Researcher: What surface does this antibody Fv cover?

Modeller: A mostly helical, acid-rich face of the bacterial transcriptional regulator IscR, along with neighbouring loops and the C-terminal tail. All the structures and binding effects here come from computation rather than measurement.

Researcher: The target sequence is: MISTKGRYALRVMLDLAEHGNEGYIPLKDIAKRQNISDKYLESILKSLVKQKMLKGLRGKGGGYQLTRTPAEYSVGEILEVAEGSLAPVACLMKDADACPRAGQCRTLPMWKKFDSMVHDFFYGITLEDILENPEFIPEE

The starting Fv, numbered sequentially along each chain, is: VH: EVTLKESGPALVKPTQTLTLTCTFSGFSVSGSIFRVGWIRQPPGKALEWLANITRNDKKHYNPSLKNRLTISKDTSKNQVVLTMTNMDPVDTATYYCARLLGPFLLVWGQGTMVTVSS VL: DIQMTQSPSSLSASVGDRVTITCLASEDIGYGLAWYQQKPGKAPKLLIYAKDILRSGVPSRFSGSGSGTDYTLTISSLQPEDFATYYCQQNRNGIITFGGGTKVEIK

Co-folded model of the target and the binder:
Amino acid sequence: MISTKGRYALRVMLDLAEHGNEGYIPLKDIAKRQNISDKYLESILKSLVKQKMLKGLRGKGGGYQLTRTPAEYSVGEILEVAEGSLAPVACLMKDADACPRAGQCRTLPMWKKFDSMVHDFFYGITLEDILENPEFIPEE
Amino acid sequence: EVTLKESGPALVKPTQTLTLTCTFSGFSVSGSIFRVGWIRQPPGKALEWLANITRNDKKHYNPSLKNRLTISKDTSKNQVVLTMTNMDPVDTATYYCARLLGPFLLVWGQGTMVTVSS
Amino acid sequence: DIQMTQSPSSLSASVGDRVTITCLASEDIGYGLAWYQQKPGKAPKLLIYAKDILRSGVPSRFSGSGSGTDYTLTISSLQPEDFATYYCQQNRNGIITFGGGTKVEIK
Repeated sequence: MISTKGRYALRVMLDLAEHGNEGYIPLKDIAKRQNISDKYLESILKSLVKQKMLKGLRGKGGGYQLTRTPAEYSVGEILEVAEGSLAPVACLMKDADACPRAGQCRTLPMWKKFDSMVHDFFYGITLEDILENPEFIPEE
Repeated sequence: EVTLKESGPALVKPTQTLTLTCTFSGFSVSGSIFRVGWIRQPPGKALEWLANITRNDKKHYNPSLKNRLTISKDTSKNQVVLTMTNMDPVDTATYYCARLLGPFLLVWGQGTMVTVSS
Repeated sequence: DIQMTQSPSSLSASVGDRVTITCLASEDIGYGLAWYQQKPGKAPKLLIYAKDILRSGVPSRFSGSGSGTDYTLTISSLQPEDFATYYCQQNRNGIITFGGGTKVEIK
């Protein structure tokens, strides 16, 4: 399930991809354009910098900047950084303990298939894809 | 389903220009996501990426081959074309086209062997 | 540009063995690492993307790990159909480079 944090992280990354060609972008500019509170935006930006999705510069003339071109960021990566996991059920999370009922769970193969489909879908879309086609609808 | 197929000459003489065409089904040059690339593999050797092209005609080339490569798309024929100038026997390889999904080479064509020999 | 050093260049292992293949990037490549399997006479097939995500239909015995410059492909229990050459791939700055490949032979 994609929460507000995931949606806002994606909007932040798109904003920087669209406006960031000329150096670092201040938090206030992103907050104003995206209508996100400064405090919530700072939390999102901190997570993205920690995972090296962005780089930050302190002080006058500072702000945030992409570390890669827009074509190099997948939506899947951004959402997993923001959400922690895209797994549809807890036992498919990367850090999950072994499910004691895994060998007997009749629905687990279905969840594994769905998990794969979700990851393929989001990792197949880049920031560049969204920016270059504002009415973007992914082909199957 | 998505499929790709390479076509072009099997034999090219040194100094000639190679032209390869990628024909595909299940997606379109004008689709909402379009990214196709070319990769080659000399016999018994590693894969080497050549070029990519996107929907909005953005292109990237292998820097070591950039002055010899041209990638283009033909929207009326739903095709991608690769041109490589001044062919040399070291360019003998299997040439693949592939659909990129995001930054990854998701679906590959079967490949076409191109031999460069006098 | 970014060099990808893949090791070993070849290995032999028995069915059921755990196999590990490594790729070292000359600089930090982020998440953009992929692994491909290529059987003789066939086109490569994407196994793992974004360093550790299995493509649909890939058996769960395959896994990827790593970060920064160091990446690993693991086959937890080698099967006869896993005889192939494996390649890693990075895409930083719109430039794709492959590792030199690892040929895995059964027995």

What does heavy I to K at position 33 do?

Modeller: Heavy I33 rests against target F136. Predicted affinity falls, so the start remains the parent, meaning the best design so far. Lysine still reaches F136 and adds target P138 and E139, but a charged side chain probably suits this greasy patch less well.

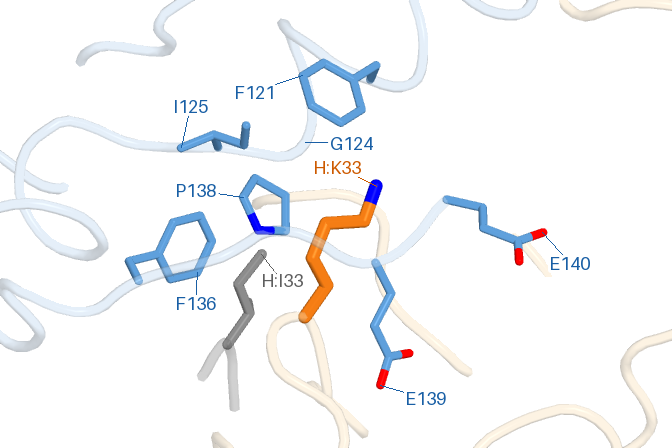
Heavy I to K at position 33, with the old side chain gray, the new one orange and target residues, including F136, P138 and E139, blue. In every panel, a dashed line is a polar contact in that particular model; the text follows the consensus of the predictions, so the two can differ.

Researcher: And light I to F at position 53?

Modeller: Light I53 touches target H119 and Y123. The edit raises predicted affinity and is carried forward. Phenylalanine lies along target D115, S116 and H119, where its broad ring may cover the helix better. Elsewhere, light R92 gains a salt bridge to target E77.

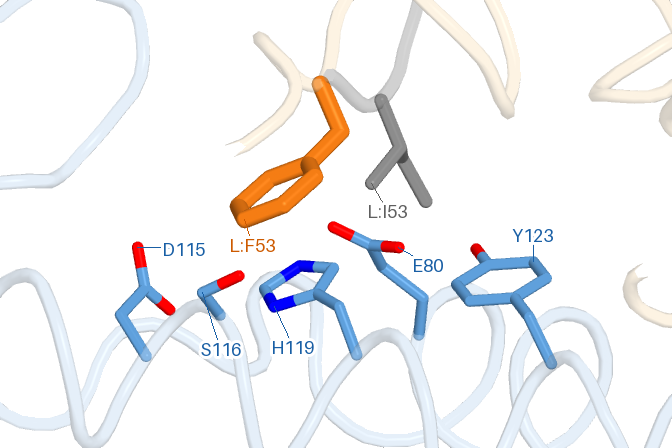
Light I to F at position 53, with target D115, S116, H119 and Y123.

Researcher: Light G to L at position 32?

Modeller: Light G32 has no lasting target contact. Predicted affinity holds level, and the parent stays. Leucine reaches target E72, but losses elsewhere, including the salt bridge from light D28 to target K52, may offset that.

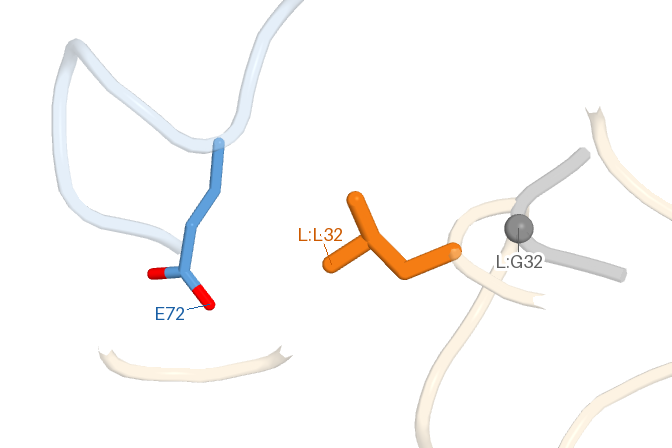
Light G to L at position 32, with target E72.

Researcher: What about light Y to F at position 31?

Modeller: Light Y31 lies against target E77, E80 and V81. There is little change in predicted affinity, and the edit is left behind. Phenylalanine keeps those contacts and adds target Y123, suggesting that the ring matters more than its hydroxyl.

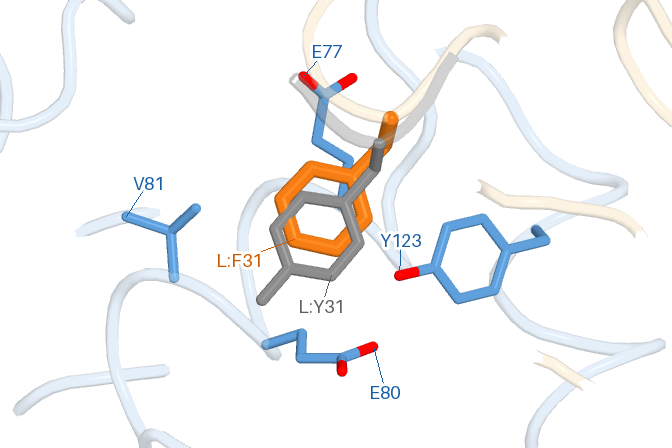
Light Y to F at position 31, with target E77, E80, V81 and Y123.

Researcher: Heavy R to N at position 35?

Modeller: Heavy R35 forms a salt bridge with target D129 and hydrogen bonds to target T126 and the G124 backbone. Predicted affinity falls, so arginine stays. Asparagine makes no sustained contact, probably because it lacks both the reach and the charge.

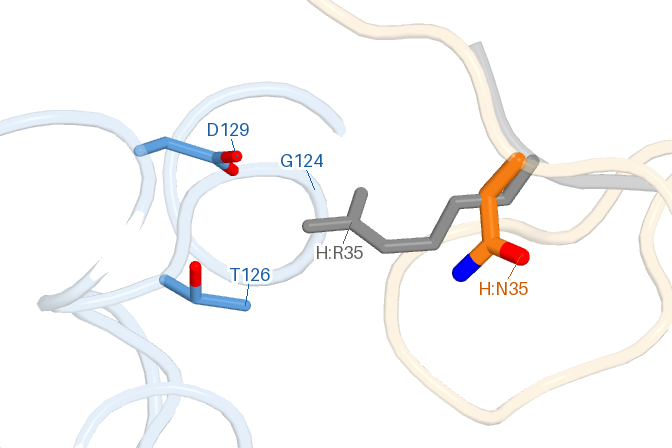
Heavy R to N at position 35, with target G124, T126 and D129.

Researcher: How about light D to H at position 28 with light G to L at position 32?

Modeller: Light D28 pairs with the charge of target K52, while light G32 has no regular partner. Predicted affinity rises, making this the parent. Histidine sits against K52 and hydrogen bonds to the target Q51 backbone, and leucine meets target E77. Since leucine alone makes little difference, histidine probably contributes, by itself or through the combination.

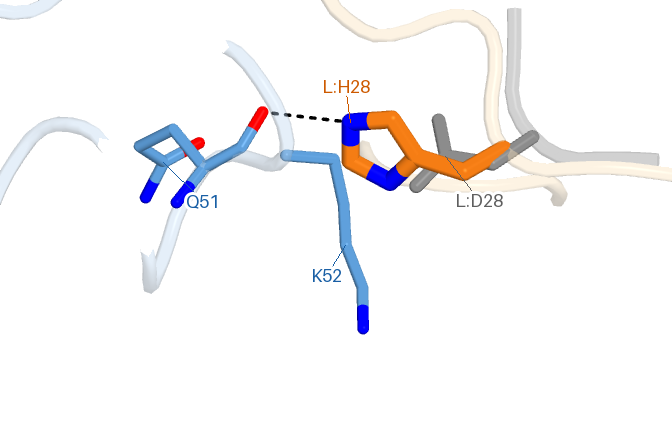
Light D to H at position 28, with target Q51 and K52.

Researcher: The next trial combines heavy I to F at position 33, heavy L to R at position 106, light L to G at position 32 and light F to I at position 53. What happens?

Modeller: Heavy I33 touches target F136 and P138, and heavy L106 has no stable contact. Light L32 meets target E77, and light F53 covers target D115, S116 and H119. Predicted affinity falls sharply, and the parent stands.

The pose shifts. Heavy F33 spreads across target I125, D129 and F136 through P138, and heavy R106 forms a salt bridge with target D120. Light G32 loses contact, and light I53 returns to target H119 and Y123. Undoing earlier edits may be costly, but no single edit can be blamed.

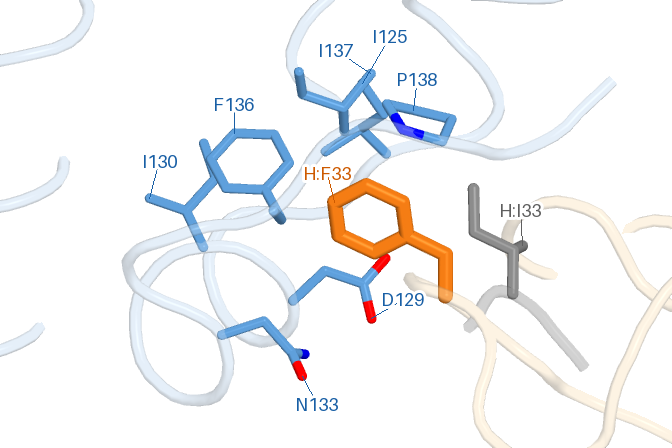
Heavy I to F at position 33, with target I125, D129, F136, I137 and P138.

Researcher: Heavy I to V at position 33, plus light Y to S at position 31?

Modeller: The isoleucine contacts target F136 and P138, and the tyrosine target E80 and V81. With this pair predicted affinity falls, so neither is kept. Valine retains only F136, while serine trades the ring's packing for a hydrogen bond to target E77. Either loss of covered surface could be responsible.

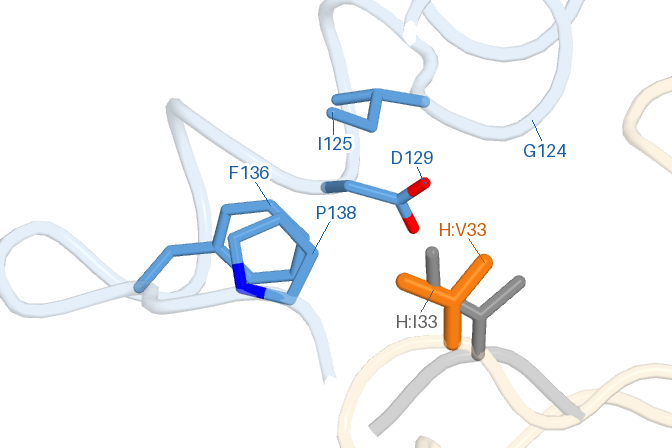
Heavy I to V at position 33, with target I125, F136 and P138.

Researcher: Light G to L at position 94?

Modeller: Light G94 only grazes target E72. Predicted affinity stays about the same, and the parent is unchanged. Leucine settles against target A71 and E72, but the contacts don't explain why that brings no gain.

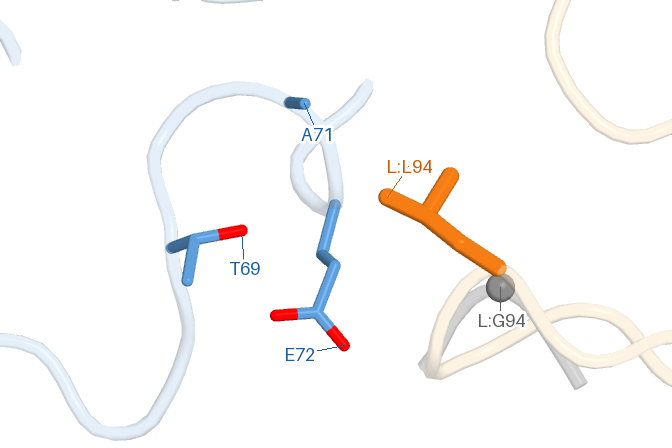
Light G to L at position 94, with target T69, A71 and E72.

Researcher: What of heavy I to V at position 33 with light N to G at position 91, N to T at position 93 and G to L at position 94?

Modeller: Heavy I33 leans on target F136 and P138. Light N91 has no persistent contact, and light N93 and G94 just brush target E72. Predicted affinity rises, and the whole set enters the parent.

Heavy V33 keeps F136, light G91 remains unengaged, and light T93 still skims E72. Light L94 fits against target A71 and E72, its backbone hydrogen bonding to E72, and light L32 gains target Y123. The light loop may seat better, though no edit earns the credit alone. Valine's presence here also suggests that losing light Y31 drives the earlier pair's fall.

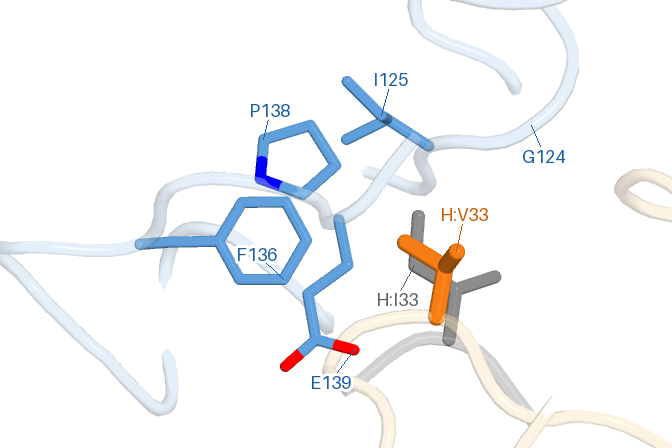
Heavy I to V at position 33, with target F136, P138 and E139.

Researcher: And heavy K to R at position 58, heavy L to H at position 101, light F to L at position 53 and light T to G at position 93?

Modeller: Heavy K58 forms a salt bridge with target E132, and heavy L101 touches target D120 and G124. Light F53 covers target D115, S116 and H119, while light T93 grazes target E72. A large fall in predicted affinity leaves the parent in place. No reliable bound arrangement emerges, so contacts cannot identify the cause.

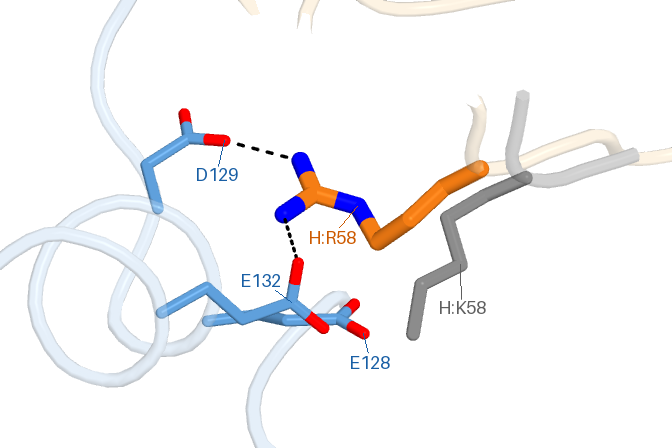
Heavy K to R at position 58, with target E128, D129 and E132.

Researcher: Heavy S to N at position 32, with light Y to D at position 31?

Modeller: Heavy S32 touches target F136 and hydrogen bonds to the I137 backbone. Light Y31 covers target E80 and V81. Predicted affinity falls, and both edits are dropped. Asparagine preserves serine's contacts, whereas aspartate loses hold of the target. Replacing a ring with a negative charge near target glutamates is the likelier cause, though it isn't isolated.

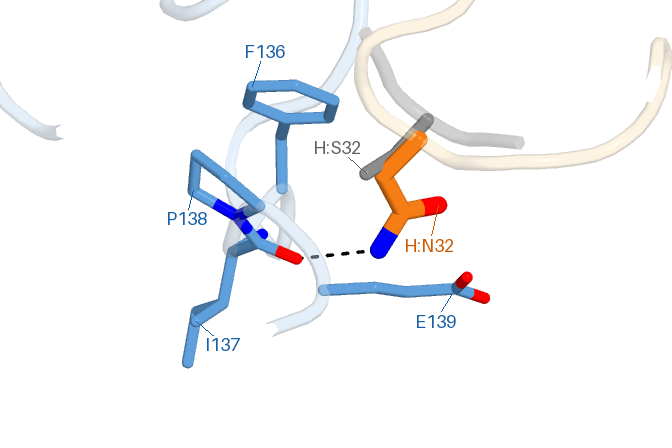
Heavy S to N at position 32, with target F136 through E139.

Researcher: Heavy G to E at position 102?

Modeller: Heavy G102 makes faint contact with target Y123 and G124. Predicted affinity falls steeply, so glycine stays. The variant has no dependable pose. Plausibly, there is too little room for a long, charged side chain against this helix.

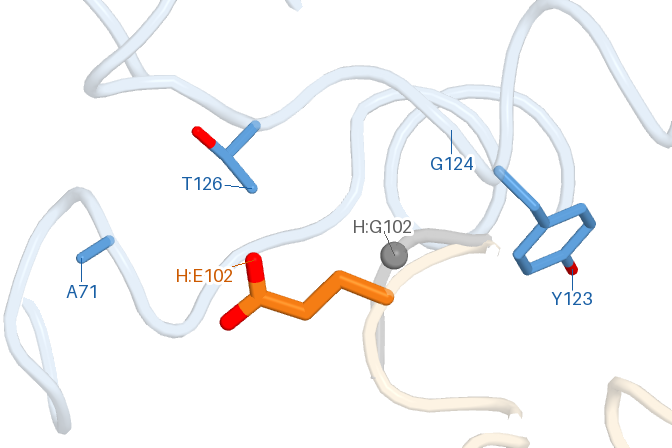
Heavy G to E at position 102, laid onto the parent's pose, with target A71, Y123, G124 and T126.

Researcher: Heavy S to D at position 32?

Modeller: Heavy S32 again contacts target F136 and the I137 backbone. Predicted affinity hardly moves, and the parent is retained. Aspartate keeps neither contact, suggesting that they contribute little.

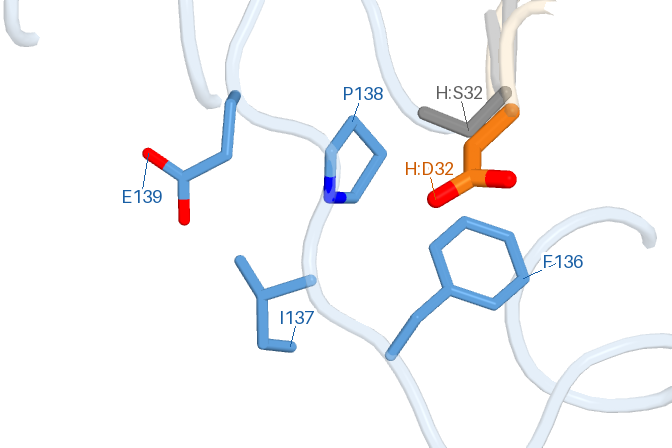
Heavy S to D at position 32, with target F136 through E139.

Researcher: Which design comes out best?

Modeller: The one carrying heavy V33 and light H28, L32, F53, G91, T93 and L94, whose predicted affinity is far above the start's. Its sequence is: VH: EVTLKESGPALVKPTQTLTLTCTFSGFSVSGSVFRVGWIRQPPGKALEWLANITRNDKKHYNPSLKNRLTISKDTSKNQVVLTMTNMDPVDTATYYCARLLGPFLLVWGQGTMVTVSS VL: DIQMTQSPSSLSASVGDRVTITCLASEHIGYLLAWYQQKPGKAPKLLIYAKDFLRSGVPSRFSGSGSGTDYTLTISSLQPEDFATYYCQQGRTLIITFGGGTKVEIK

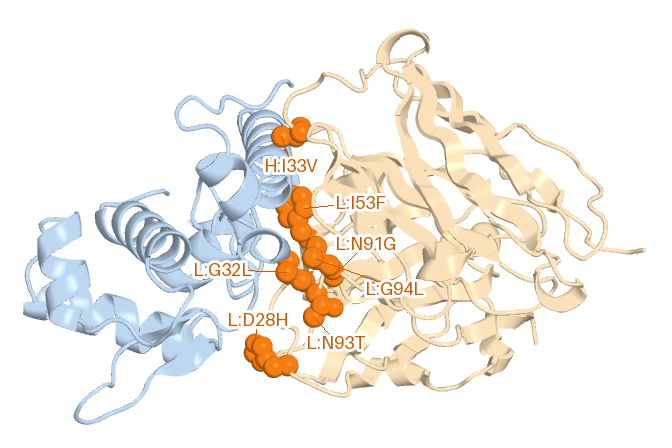
The final complex, with the target pale blue, the binder pale orange and side chains that differ from the start as orange spheres.

Researcher: What does this target want from a binder?

Modeller: The predictions favor aromatic rings against its helices: light 53 over target D115, S116 and H119, and light 31 over target E80 and V81. They also favor a modest hydrophobic residue at heavy 33 beside target F136. Light H28 by target K52, light L32 by target E77 and Y123, and light L94 by target A71 and E72 are favored within combinations. Arginine is preferred to asparagine at heavy 35, although it shows no steady contact in the final model.

Light Y49 on target D120 and Y123, heavy L101 on target G124, and heavy K58 paired with target E132 also carry the modelled interface, though none is varied alone. The predictions argue against lysine at heavy 33, small polar or acidic residues at light 31, and especially glutamate in place of heavy G102.